Q: An arginine on a strand of the target, a DUF1330 domain-containing protein, meets both a glutamine and a glutamate of a 63-residue minibinder. How should I read comparisons between versions of this binder?

Target: MPKGYWVSVYRTISDPEKLAAYNKLARQAVQPWGGRTLVRGGRVVAHDAGIAERTVLVEFDSFEQAVAARESAAYQEALVALSDGVERDFRIVEGID

Starting binder: SPYDAQEEYAEEQLLAIAEVLGDEYGLSPRQRRAARRFVRRESRMGDIAAEDLLIAVKWLAKQ

A: Every structure and outcome here is a computed picture of the interface, with no measurement behind it. Each candidate is made from the best design so far, called the reference, and compared with it. Replacements are always in the binder.

Q: E51, in helix 3, lies against that arginine, target R40, and forms salt bridges with it and target R54. What does E51->V do?

A: The candidate ranks far lower, and no reliable pose emerges. Valine is short and uncharged, so the likely cost is the lost pairing with the arginines.

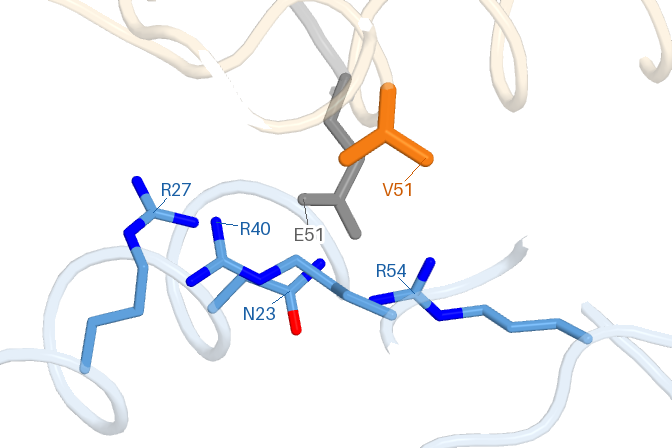
E51->V near target N23, R27, R40 and R54, with the old side chain gray, the new one orange and target residues blue. Here and below, any dashes link polar atoms that lie close in one sampled model; the text goes by what most predictions agree on, which may be fewer bonds.

Q: Q6, in a binder loop, also rests on target R40. How does Q6->L fare?

A: It scores below the reference, with the binder's placement uncertain. Leucine has similar bulk but lacks the amide, which suggests that polarity matters beside this arginine.

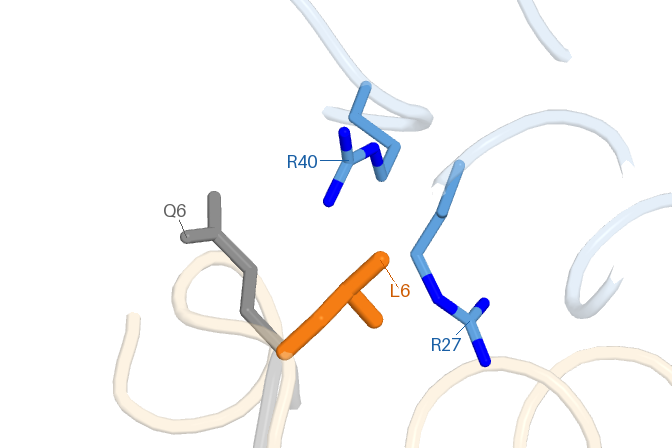
Q6->L beside target R27 and R40.

Q: D52 in helix 3 touches target A20, hydrogen bonds to N23 and forms a salt bridge with R27. What about D52->E?

A: Predicted affinity decreases. Glutamate keeps those partners and also leans on N23. Elsewhere, binder M45 gains a backbone hydrogen bond to target K24, while binder F38 loses contact with target A20. The longer side chain may nudge the neighboring helix out of place.

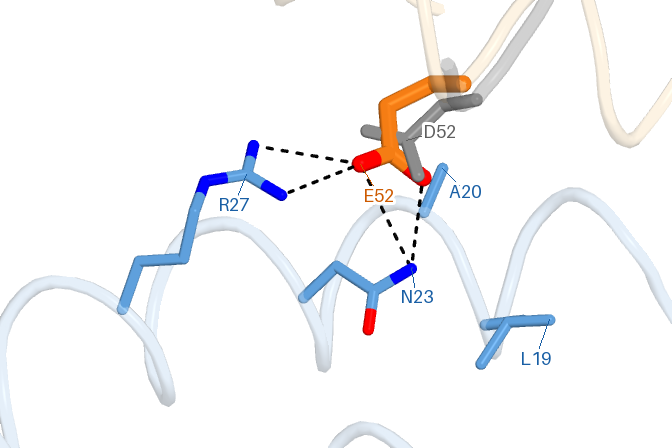
D52->E with target L19, A20, N23 and R27.

Q: Suppose E8->Y, E51->D, I55->W and A56->M come together. Loop residue E8 pairs with target K24, and E51 with target R40 and R54. In helix 3, I55 nestles against target I13, L19 and R54, and A56 grazes target P16.

A: This candidate is predicted to bind far worse and has no dependable pose. Tryptophan could crowd the space that isoleucine fills, and salt bridges could be lost, but the blame cannot be assigned to one replacement.

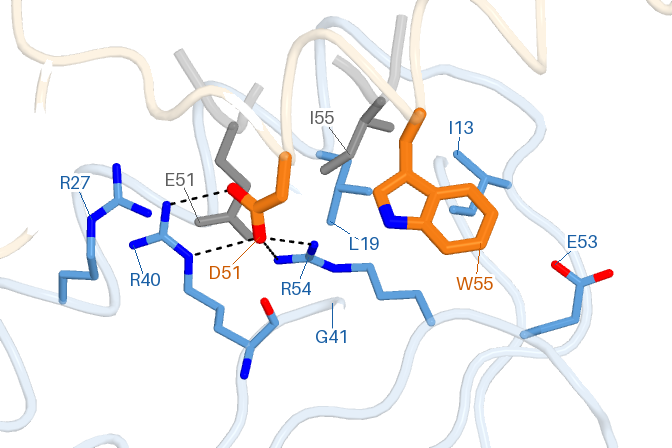
I55->W and E51->D among target I13, L19, R27, R40, G41, E53 and R54.

Q: What if Q6->A shortens the side chain resting on target R40?

A: It ranks lower, and the model cannot place it with confidence. Like leucine, alanine lacks glutamine's hydrogen bonding groups, a plausible common cause.

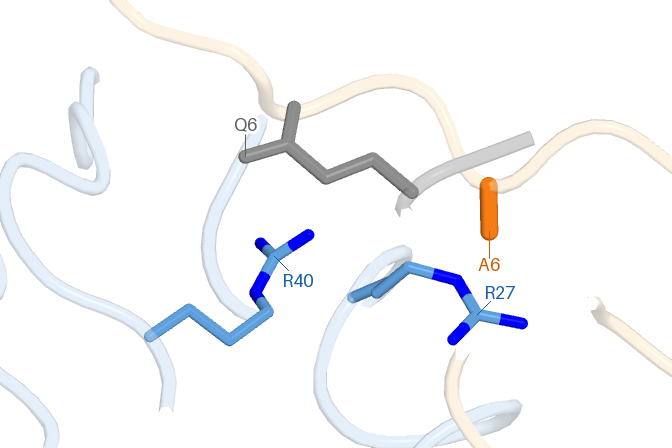
Q6->A beside target R27 and R40.

Q: And E8->W alone, at the loop glutamate that pairs with target K24?

A: Predicted affinity decreases sharply, leaving no trustworthy contacts to inspect. A bulky neutral ring probably suits this positively charged stretch of target helix less well than a carboxylate does.

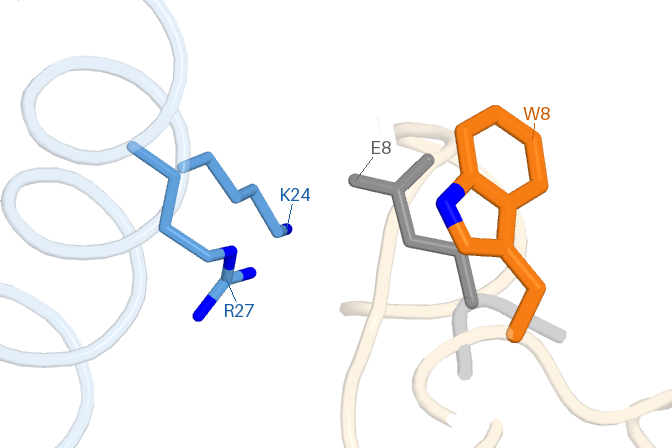
E8->W near target K24 and R27.

Q: A49, in the loop before helix 3, only brushes target R27. What happens with A49->M?

A: The candidate scores above the starting design and becomes the reference. Methionine lies against target R27 and R40. Binder Q6 gains hydrogen bonds to the backbone and side chain of R40, and binder E8 gains a salt bridge to R27, though binder E51 loses its bridge to R40. The flexible, nonpolar side chain probably fills a gap along the arginines' hydrocarbon stems.

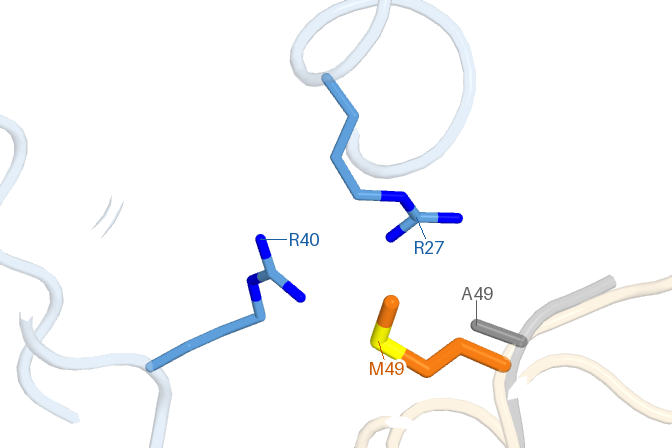
A49->M with target R27 and R40.

Q: In this reference, K62 of helix 3 has no lasting contact with the target. Does K62->R matter?

A: The ranking is essentially unchanged, so lysine stays. Arginine keeps the charge and likewise finds no stable partner here.

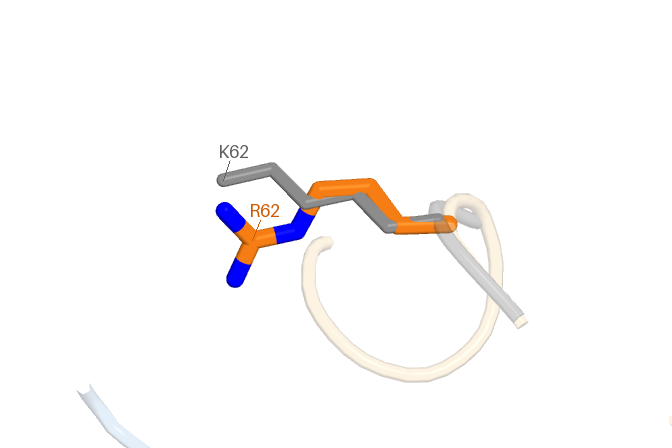
K62->R, with no target residue near enough to draw.

Q: Take R41->K, R44->K and M45->G in helix 2, along with K62->R. R41 touches target E17 and forms a salt bridge with it, M45 skims target K24, and the other two make no consistent contact.

A: Predicted affinity increases, and all four replacements enter the reference. K41 keeps the interactions with E17, K44 stays free of the target, G45 makes a backbone hydrogen bond to K24, and R62 forms a salt bridge with target E53. Glycine may let the backbone approach more closely, but no replacement can claim the credit, and K62->R alone makes no clear difference.

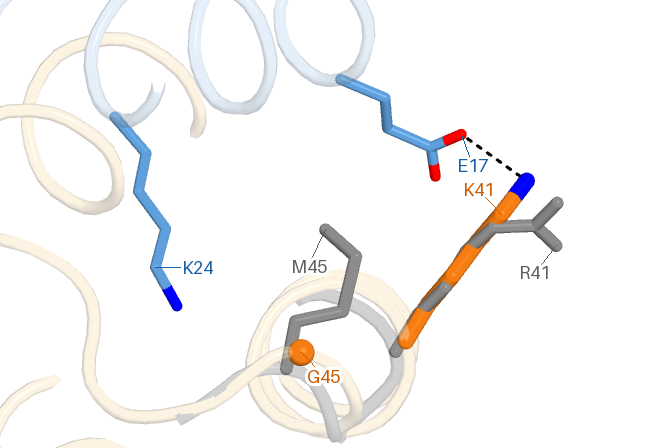
R41->K and M45->G with target E17 and K24.

Q: How about E42->P, E51->A, A56->P and R62->I? E42 in helix 2 sits against target A20 and the similarly charged E17. E51 touches target R40 and pairs with R54, A56 grazes target P16, and R62 pairs with target E53.

A: The combination scores far below the reference, with no credible pose. Prolines may disrupt both helices, while the other replacements remove salt bridge partners. Their effects cannot be separated.

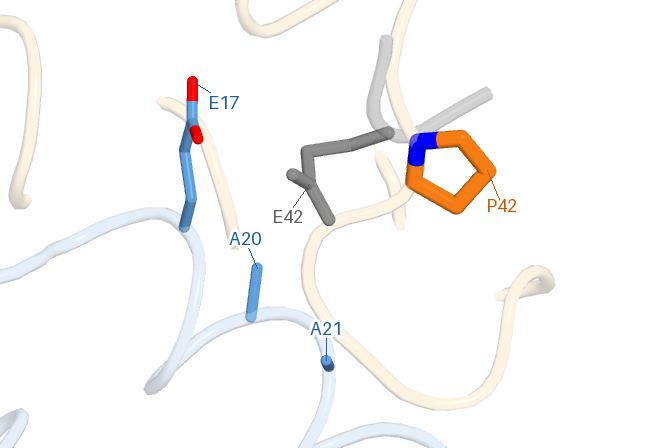
E42->P laid onto the earlier design's pose, near target E17, A20 and A21.

Q: Binder V20, in helix 1, has no regular contact with the target. What comes of V20->Y?

A: It ranks about level and is not kept. Tyrosine makes no lasting contact either, presumably because the position lies away from the interface.

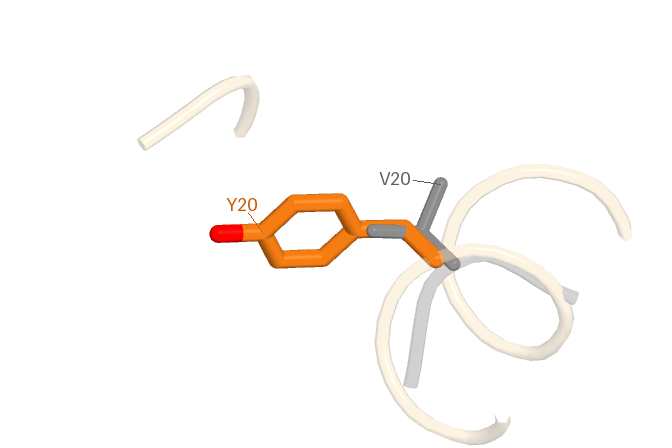
V20->Y, with no target residue within drawing range.

Q: Loop residue I48 also lacks a stable target contact. And I48->V?

A: This candidate is predicted to bind better and becomes the reference. Valine still does not engage the target, and binder M49 loses its contact with target R40, so the contacts do not explain the gain.

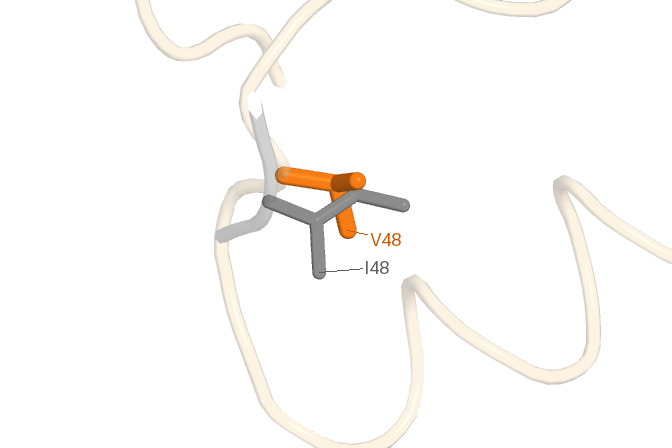
I48->V, with no target residue close enough to show.

Q: What does A5->T do, at another loop position without a lasting target contact?

A: It ranks lower. Threonine finds no partner, binder M49 regains target R40, and binder F38 slips off target P16. An indirect shift is possible, but the cause is unclear.

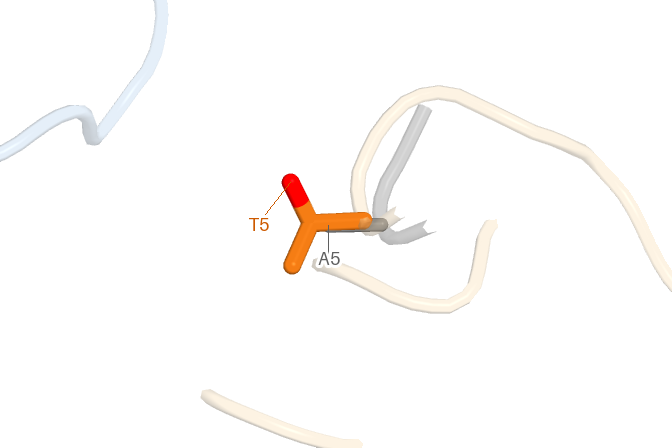
A5->T, with no target residue near enough to appear.

Q: D52 now touches target A20 and hydrogen bonds to target N23. How does D52->N compare?

A: There is a large decrease in predicted affinity. Asparagine keeps both contacts, although binder F38 loses target A20. The missing negative charge may matter with target R27 nearby, even though the reference shows no salt bridge between them.

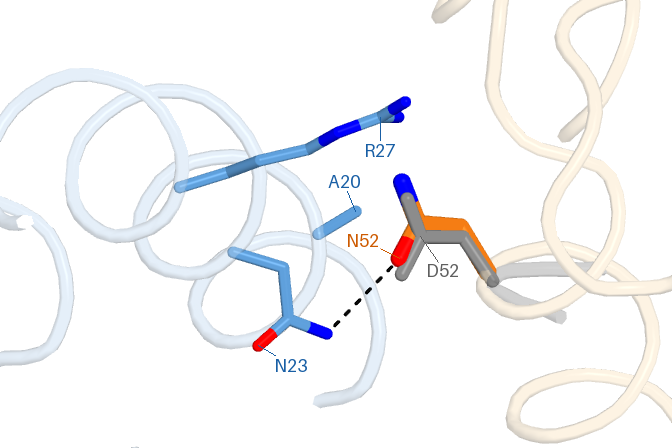
D52->N with target A20, N23 and R27.

Q: And D52->V, at that same contact with target A20 and N23?

A: It scores far below the reference and cannot be placed reliably. Valine offers neither charge nor a side chain hydrogen bond. Taken with glutamate and asparagine, it suggests that this position needs both aspartate's short reach and its charge.

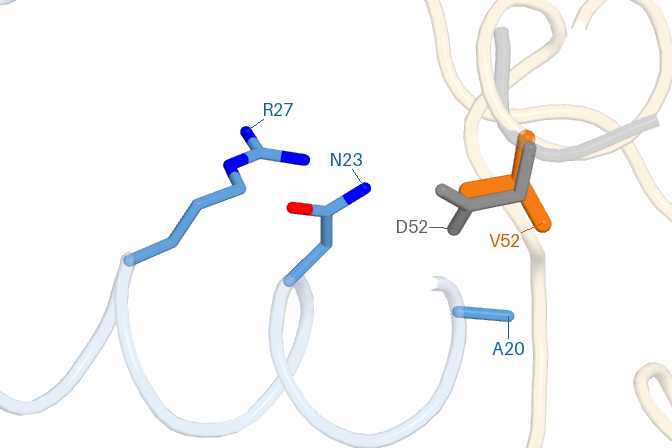
D52->V near target A20, N23 and R27.

Q: E42 remains close to the like charge of target E17. What follows from E42->V?

A: The candidate ranks higher and is carried forward as the reference. Valine just brushes target A20, and binder M49 again lies against target R40. With so little direct contact, relief of charge repulsion is the likeliest reason.

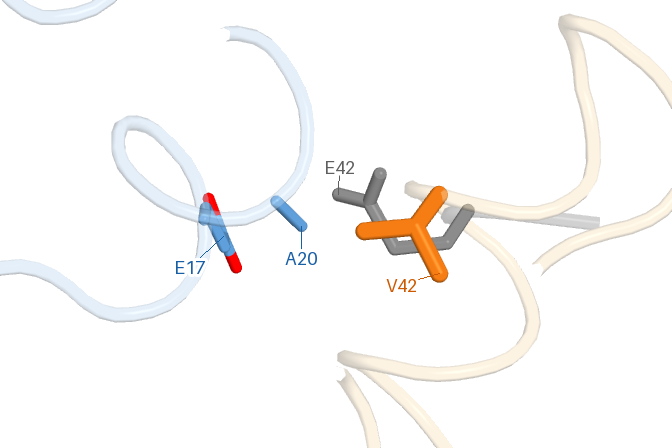
E42->V beside target E17 and A20.

Q: F38, in helix 2, covers target P16, E17 and A20. What about F38->N?

A: It is predicted to bind much worse. Asparagine hydrogen bonds to E17 but gives up the ring's packing. A small polar group apparently cannot substitute for broad nonpolar contact with this target helix.

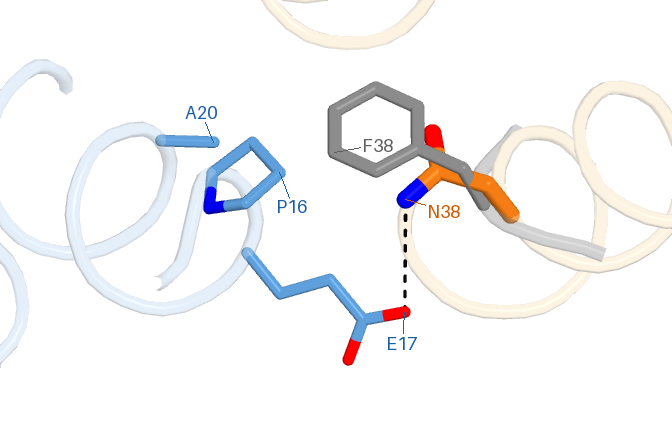
F38->N with target P16, E17 and A20.

Q: Q6 now rests on target R40 and hydrogen bonds to its backbone and side chain. How does Q6->W do?

A: Predicted affinity decreases. Tryptophan still touches R40, but the hydrogen bonds vanish. Binder M49 also loses R40, and binder I55 loses target I13. As with leucine and alanine, the missing amide is the probable cause.

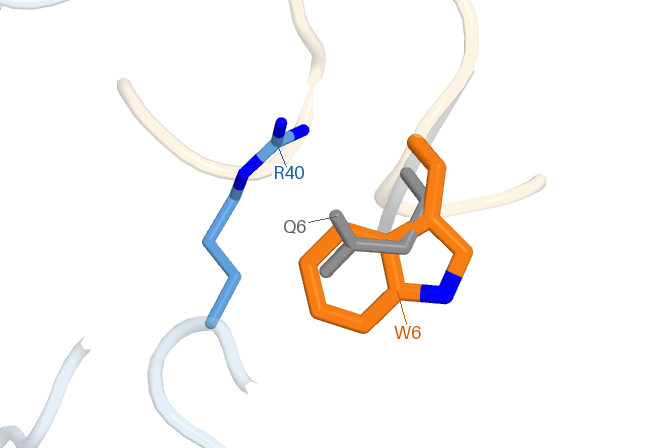
Q6->W beside target R40.

Q: Which design comes out best overall?

A: The one carrying R41->K, E42->V, R44->K, M45->G, I48->V, A49->M and K62->R. It ranks far higher than the start, and its interface is predicted with confidence.

Final binder: SPYDAQEEYAEEQLLAIAEVLGDEYGLSPRQRRAARRFVRKVSKGGDVMAEDLLIAVKWLARQ

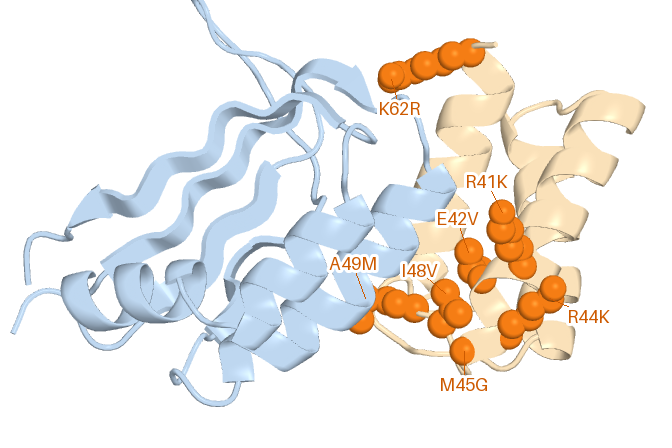
The final complex, with the target pale blue, the binder pale orange and side chains that differ from the start as orange spheres.

Q: So what does this target want from a binder?

A: Around the target's arginines, the predictions favor glutamine at binder position 6 to hydrogen bond with R40, methionine at 49 to lie along R27 and R40, and glutamate at 51 to pair with R54. They also prefer glutamate to tryptophan at 8, although it has no steady contact in the final complex.

Along the target helix, they favor aspartate at 52 facing N23, an aromatic ring at 38 over P16, E17 and A20, and a neutral residue such as valine at 42. The best design also has positive side chains at 41 and 62 for target E17 and E53, and backbone hydrogen bonds from G45 and D47 to target K24. Its nonpolar I55 and W59 cover the patch around target I13. The separate worth of these additional contacts is less certain.

The predictions argue against a negative charge at 42 beside target E17, against lengthening or neutralizing binder D52, and against trading the polar groups at 6, 8 and 51 for hydrophobic ones. Helix prolines and extra bulk at 55 look unfavorable too, though they appear only alongside other replacements.